Designing a minibinder against a Desulfobacterales PilZ domain-containing protein

This site asks a binder to cover greasy surface while satisfying the polar groups scattered through it. One helix of the target, a PilZ domain-containing protein from Desulfobacterales, mixes aromatic rings with charged and hydrogen-bonding side chains, and a nearby loop presents leucine and isoleucines beside asparagines. Burying the carbon is generally favorable, but polar groups that lose their water need new partners. All structures and binding effects described here are computed, and none has been measured.

Target sequence: MEKNKRRFTRIPFKVGARIDIKDQSYTVNEIFNLSIGGCLLPVSEKLKTGIKCLVRITLSEINDNIGVWVEGEVVRSENNLTAVKFTKIDPDSLFHLQNIIRYNAPDSIAIEEEIESHPGII

Starting binder, 90 residues: MTLEEAIEILRELAAKHPEEIREAINKYLEKLEGGKSLEELKEELKEFLKKIARKRREEGGADIAMGRALYIMYVIIDEAEEEERRRRRQ

Folding the sequences together gives this model.
């Protein structure tokens, strides 16, 4: 089975994530399809669709204790992959998310247009 | 992370980069060591990063390496500033 067909292929620095649901936490070493609107996380547990969650995106190049928080909702969880849509983000965390995407994408002009069209959800 | 830890990390970050980027990081380090608050420096760096992103969008070919390095510095400063605020609230 090829696992890398759903990965970012040109990420300039590594990012990981922690997803918190009530009193459970799951840590992953990579994030797939990271965008302003959501992401795909390789979580081994099946999570219920519709559950609210808190996603911490970590910047492993610097320090595992440094991270950015985004509120989200599980929209699909199958085959050890969980899709999360982002629902709420504070302004400081939005600035971080935009720059994480900006500096992990190959086409800066297209990414800048995407960022401008998705100013965040409050 | 503490202020002292952040300064150490920023020195190492500067040392990893070519002269142009290293000089830019060192200018912010000098301000921090000279007594500028983490909050003030964070705001200055945030505004500069916005200018870089705007220039990149409008002109293309903006210096990606400079922007990335300065964003990493912003993350370090932001984390140190948050830790400082948490300690004062407790």
């Amino acid at each position: 089975m090829e696992k890398n067909k759903r990965r970012f292929t040109r990420i300039p620095f590594k990012v990981g994530a922690r997803i918190d649901i009530k009193d459970q936490s799951y840590t992953v070493n990579e994030i797939f399809n990271l965008s302003i609107g959501g992401c795909l996380l390789p979580v081994s547990e099946k999570l219920k669709t519709g559950i609210k969650c808190l996603v911490r995106i970590t910047l492993s190049e610097i320090n595992d204790n440094i991270g950015v928080w985004v509120e989200g909702e599980v929209v699909r969880s199958e085959n050890n992959l969980t899709a999360v849509k982002f629902t709420k983000i504070d302004p400081d965390s939005l600035f971080h998310l935009q720059n994480i995407i900006r500096y992990n994408a190959p086409d800066s002009i297209a990414i800048e247009e995407e960022i401008e069209s998705h100013p965040g959800i409050i | 992370m503490t202020l002292e830890e952040a300064i150490e990390i920023l020195r190492e970050l500067a040392a990893k980069h070519p002269e142009e980027i290293r000089e830019a990081i060192n200018k912010y380090l000098e301000k921090l060591e000279g007594g500028k608050s983490l909050e003030e420096l964070k705001e200055e760096l945030k505004e500069f990063l916005k200018k870089i992103a705007r220039k990149r969008r409008e002109e293309g070919g903006a210096d990606i390496a400079m922007g990335r390095a300065l964003y990493i510095m912003y993350v370090i400063i932001d984390e140190a500033e948050e830790e400082e605020r948490r300690r004062r609230r407790q």

The binder starts out using its third and fourth helices. From the third, Lys46 forms a salt bridge with target Asp92, and Leu49 lies against target Phe95. From the fourth, Tyr71, Tyr74 and Asp78 gather around target His96, while Ile72 and Val75 meet the target's loop. Every swap is made in the binder, and each trial is compared with the reference, the best design up to that point.

Trial 1. A53G+R68F+Y71N gives a much lower predicted affinity. In the reference, binder Ala53 touches target Arg102, binder Arg68 lies against target Tyr103, and binder Tyr71 hydrogen-bonds to target His96 while contacting Asn99, Ile100 and Tyr103. The variant cannot be placed reliably, so its contacts are unknown. Losing the tyrosine ring could be costly, as could a flexible glycine within a helix, but the effects cannot be separated.

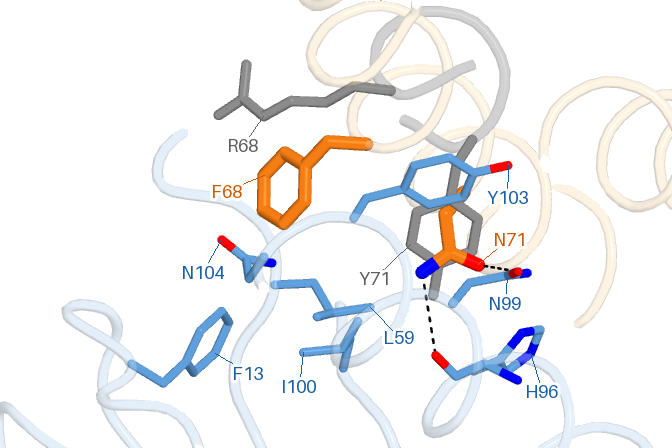
Y71N and R68F near target His96, Asn99, Ile100 and Tyr103, with old side chains gray, new ones orange and target residues blue. Here and below, any dashes link polar atoms that lie close in one sampled model; the description keeps to bonds found in a majority of the models.

Trial 2. L49M+G67T+I72M is predicted to destabilize the complex severely. Binder Leu49 and Ile72 start against target Phe95 and Ile62 respectively, and binder Gly67 just grazes target Tyr103. Again no trustworthy binding arrangement emerges. The methionines remain hydrophobic but are more flexible, and threonine adds a branched side chain where there was none. Any of these could disturb the fit.

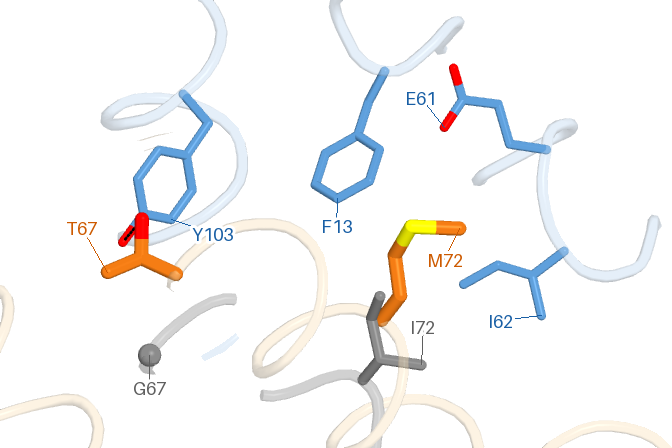
I72M and G67T with target Phe13, Glu61, Ile62 and Tyr103.

Trial 3. With M1A+A53L+Y71A, predicted affinity is lower. Binder Ala71 keeps only target Tyr103 from the tyrosine's set of partners, and the hydrogen bonds to target His96 disappear. Binder Leu53 reaches Tyr103 as well as Arg102 on the target, while binder position 1 gives up a faint contact with target Asn63. The binder repositions, bringing its Leu49 and Ile52 against target Tyr103 but breaking its Lys46 salt bridge to target Asp92. The new contacts apparently do not repay the losses.

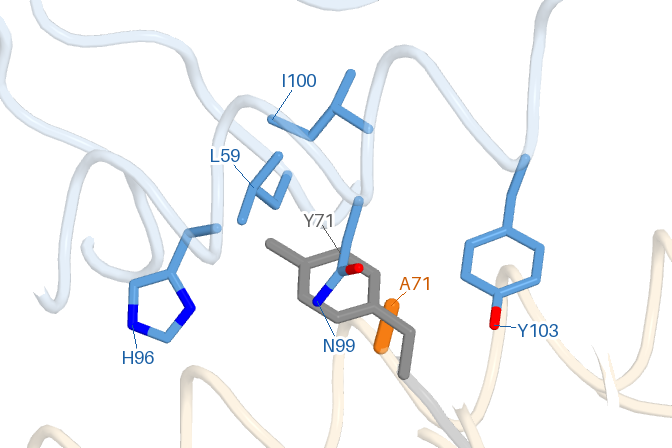
Y71A with target Leu59, His96, Asn99, Ile100 and Tyr103.

Trial 4. R68K is predicted to stabilize the complex. On the binder's fourth helix, lysine rests against target Tyr103 as arginine did, and it keeps the positive charge. The binder settles somewhat differently, perhaps because the slimmer side chain is easier to accommodate, but the contacts alone do not explain the gain. This design becomes the reference.

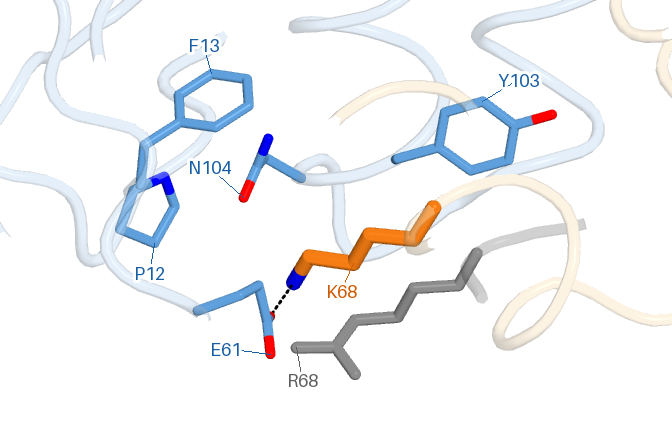
R68K with target Pro12, Phe13, Tyr103 and Asn104.

Trial 5. Predicted affinity falls with D78S. Binder Asp78 hydrogen-bonds to target His96, whereas the shorter serine hardly reaches it. A carboxylate is a good acceptor for a histidine ring's NH, and losing that bond is the likely cost. Asp78 stays.

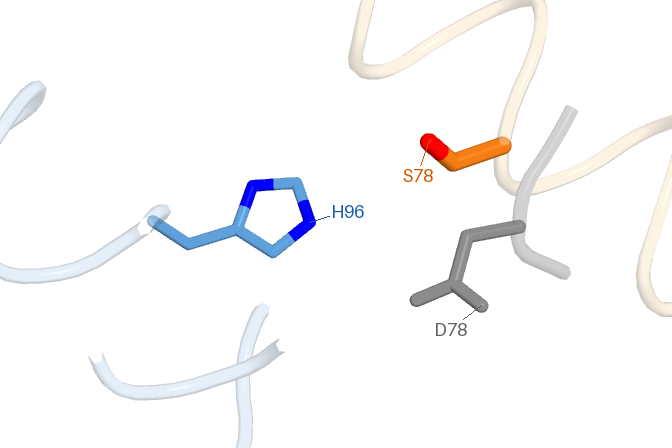
D78S beside target His96.

Trial 6. E12I also lowers predicted affinity. This position is on the binder's first helix, and neither side chain makes a lasting contact with the target. Elsewhere, binder Arg56 loses a hydrogen bond to target Ser108. The effect seems indirect, and the contacts offer no clear cause.

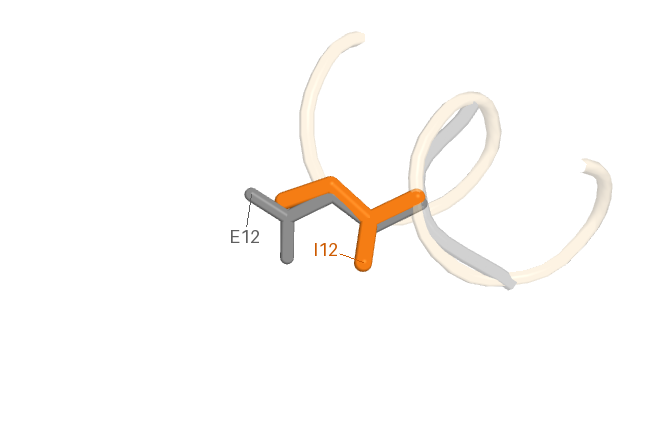
E12I, with the old binder laid onto the new pose and no target residue near enough to draw.

Trial 7. K16L+R57V+E79Q leaves predicted affinity essentially unchanged. Binder Leu16 gains a hydrophobic contact with target Ile62, and binder Gln79 hydrogen-bonds to the backbone of target Asn65 and Gly67, where the old residues had no steady partners. Binder Val57 touches target Glu112 but gives up the arginine's salt bridge to target Glu116. Gains and losses may cancel, and none of these swaps is kept.

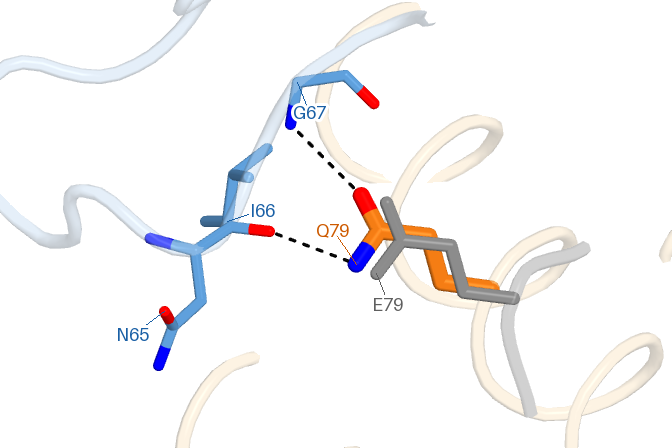
E79Q with target Asn65, Ile66 and Gly67.

Trial 8. For V75A, predicted affinity is higher. Binder Val75 sits against target Leu59, while alanine only brushes target Leu59, Ile66 and His96. The binder moves, and its Met1 and Ile9 now lie against target Asn63, with Met1 also reaching target Ile66. A smaller side chain may let the binder seat better against this loop, and alanine also suits a helix better than valine does. The new reference carries R68K+V75A.

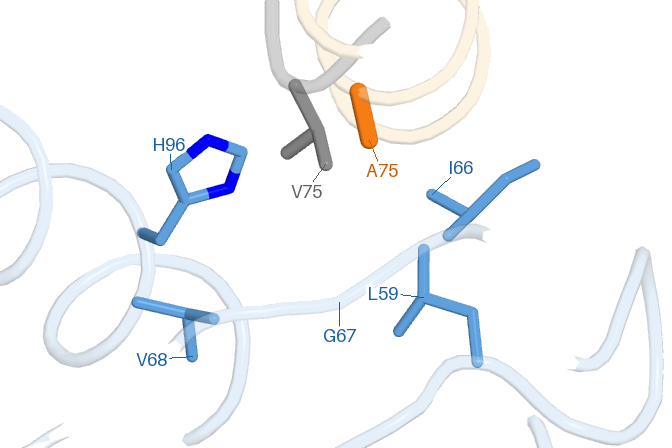
V75A with target Leu59, Ile66, Gly67, Val68 and His96.

Trial 9. R56E+Y71W+Y74F is predicted to destabilize the complex strongly. Binder Trp71 still hydrogen-bonds to target His96 and touches Leu59, Asn99, Ile100 and Tyr103, but no longer lies against target Phe13 or His96. Binder Phe74 keeps the tyrosine's contacts with target Phe95 and His96. Binder Glu56 removes a like-charge pairing with target Arg102 but loses the hydrogen bond to target Ser108. The binder's contacts with target Asn63 also go. The larger ring may fit poorly, though no swap can be singled out.

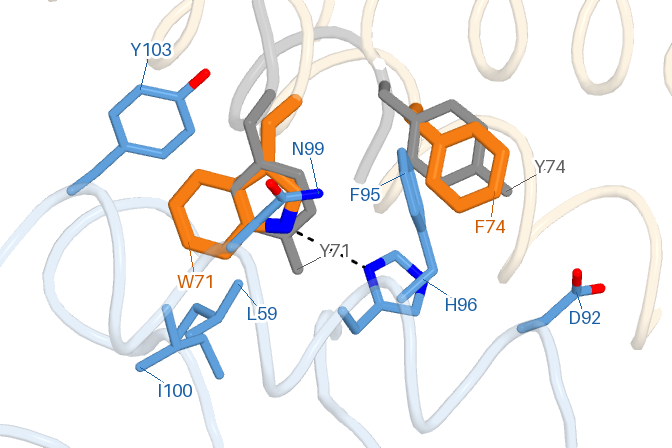
Y71W and Y74F with target Phe95, His96, Asn99, Ile100 and Tyr103.

Trial 10. Y71D alone sharply lowers predicted affinity. Binder Asp71 hydrogen-bonds to target His96 and Asn99, but the ring's contacts with target Phe13, Ile100 and Tyr103 vanish. The binder is displaced, and a new salt bridge from its Lys42 to target Asp92 does not make up the difference. Hydrogen bonding thus appears insufficient at position 71: these surroundings probably need a broad nonpolar surface, and a charge is expensive to bury among them.

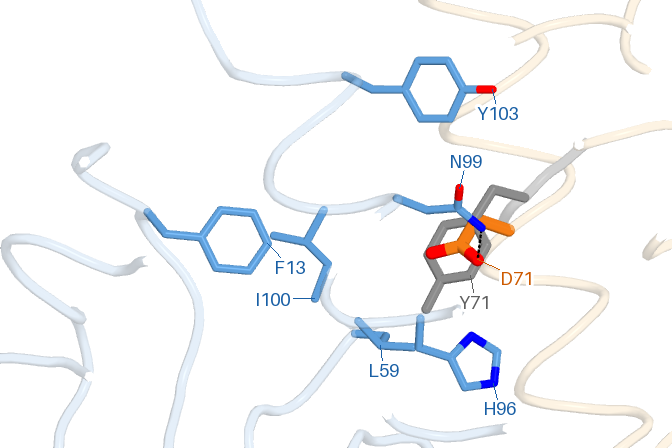
Y71D with target Phe13, His96, Asn99, Ile100 and Tyr103.

Trial 11. Predicted affinity is far lower for L49Y+G67W+Y71N. No dependable placement on the target is found. The swaps enlarge binder Leu49 beside target Phe95, put the bulkiest side chain at binder Gly67 beside target Tyr103, and remove the binder's Tyr71 ring from its place by target His96. Crowding and lost packing are both plausible causes.

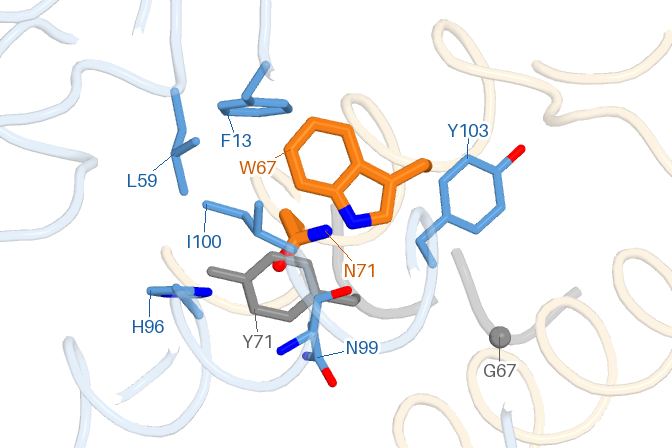
Y71N and G67W with target Phe13, His96, Ile100 and Tyr103.

Trial 12. R56W makes no appreciable difference to predicted affinity. On the binder's third helix, tryptophan keeps the hydrogen bond to target Ser108 and lies against target Arg102 and Tyr103, ending the close approach of two positive charges. Binder Met1 meanwhile loses target Asn63. Position 56 seems tolerant of either side chain, and the reference keeps arginine.

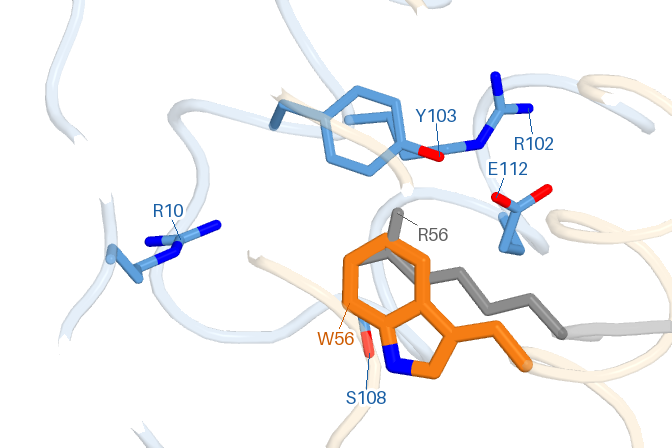
R56W with target Arg102, Tyr103 and Ser108.

Trial 13. G67V is predicted to destabilize the complex greatly. Binder Val67 presses against target Tyr103, which glycine only skimmed. Meanwhile binder Ile9 loses target Asn63, binder Ile76 loses target Ile66, and binder Lys68 loses a hydrogen bond to the backbone of target Ile11. The added bulk probably holds the fourth helix away from the target, which would also fit the trials containing threonine or tryptophan here.

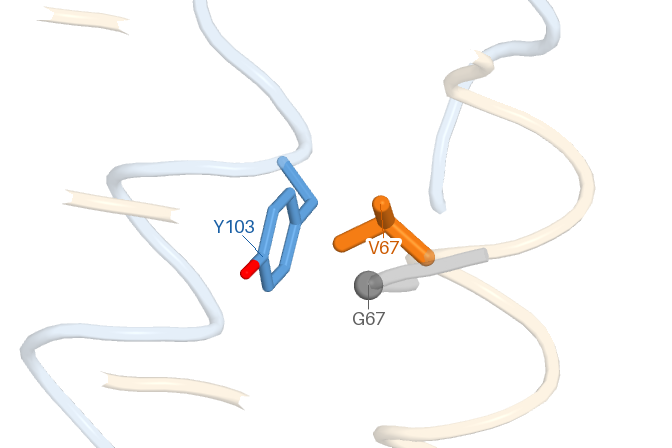
G67V beside target Tyr103.

Trial 14. With I52T+Y71F+I72N, predicted affinity drops steeply. Binder Phe71 preserves most of the ring's packing but has no hydroxyl, and the hydrogen bond to target His96 is gone. Binder Asn72 puts a polar amide against target Ile62 in place of a hydrophobic partner, and binder Thr52 loses a slight contact with target Tyr103. Both the missing bond and the polar mismatch are reasonable suspects, though neither is tested alone.

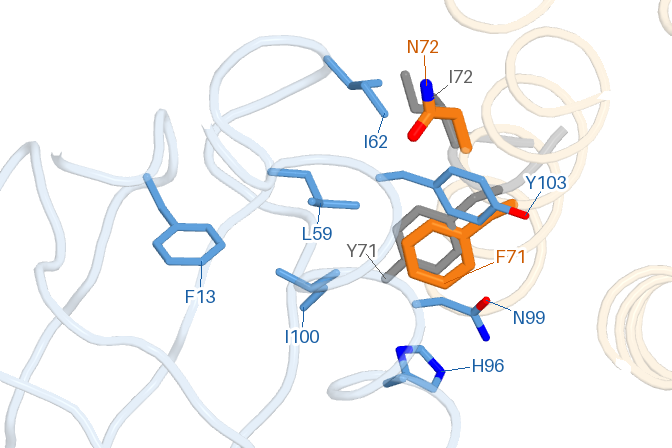
Y71F and I72N with target Leu59, Ile62, His96, Ile100 and Tyr103.

Trial 15. P18S+K68A+D78R is predicted to destabilize the complex. Binder Ala68 still touches target Tyr103, but loses the lysine's contact with target Phe13 and its hydrogen bonds to the backbone of target Ile11 and Pro12. Binder Arg78 keeps a hydrogen bond to target His96 and adds a salt bridge to target Asp92. Binder position 18, in a loop, stays clear of the target. Shortening the lysine may outweigh the new ion pair, but that remains an inference.

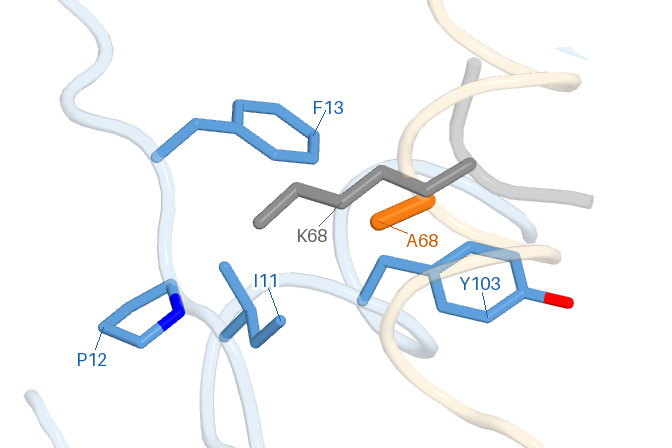
K68A with target Ile11, Pro12, Phe13 and Tyr103.

Trial 16. A53L+R57H+K68N yields a much lower predicted affinity. The model finds no convincing bound arrangement. The swaps add bulk at binder Ala53 beside target Arg102, replace the binder arginine that forms salt bridges with target Glu112 and Glu116, and shorten the binder lysine that reaches the target backbone at Ile11 and Pro12. Their individual costs are unknown.

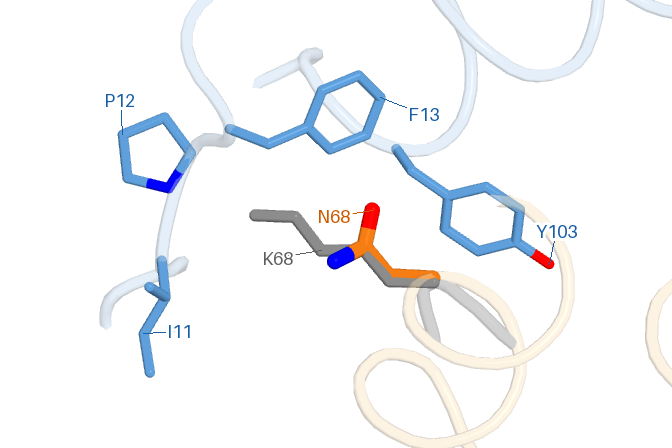
K68N near target Ile11, Pro12, Phe13 and Tyr103, with the variant laid onto the earlier design's pose.

Trial 17. L10A+H17Q+I64F raises predicted affinity. Binder Phe64, on the fourth helix, rests against target Tyr103, where isoleucine made only glancing contact with Tyr103 and Arg10. Binder positions 10 and 17 make no sustained target contact before or after. Binder Glu79 gains a salt bridge to target Arg56 and a hydrogen bond to the backbone of target Gly67, while binder Lys68 loses its bond to target Ile11. Pairing two aromatic rings is an appealing explanation, but the distant swaps could also act through the binder's fold. All three are kept.

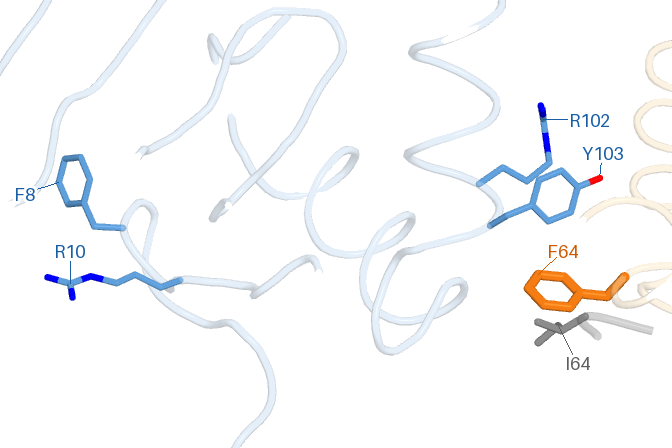
I64F with target Phe8, Arg10, Arg102 and Tyr103.

The best design overall comes from trial 17 and carries L10A+H17Q+I64F+R68K+V75A. Its predicted affinity is much higher than that of the start, and its interface is modelled with confidence.

Final binder: MTLEEAIEIARELAAKQPEEIREAINKYLEKLEGGKSLEELKEELKEFLKKIARKRREEGGADFAMGKALYIMYAIIDEAEEEERRRRRQ

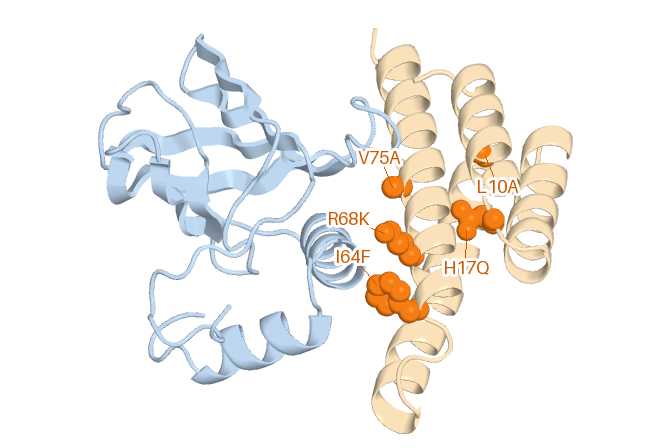
The whole final complex, with the target pale blue, the binder pale orange and side chains that differ from the start shown as orange spheres.

The predictions favor an interface centered on binder Tyr71, whose ring meets target Leu59, Asn99, Ile100 and Tyr103 and which hydrogen-bonds to target His96. Every design that replaces it has lower predicted affinity, although only aspartate is tested alone. Binder Asp78 supplies another polar partner for that histidine. Beside target Tyr103, the predictions prefer lysine to arginine at binder position 68 and, less certainly, phenylalanine at 64.

Around this core, the best model uses hydrophobic binder residues, Leu49 and Tyr74 on target Phe95 and Ile72 on target Ile62, flanked by salt bridges from binder Lys46 to target Asp92 and from binder Glu79 to target Arg56. The predictions also favor leaving room along the fourth helix, with glycine at binder position 67 and alanine at 75. They argue against adding bulk at 67, putting a small or charged residue at 71, and shortening 78 until it loses its hydrogen bond to target His96.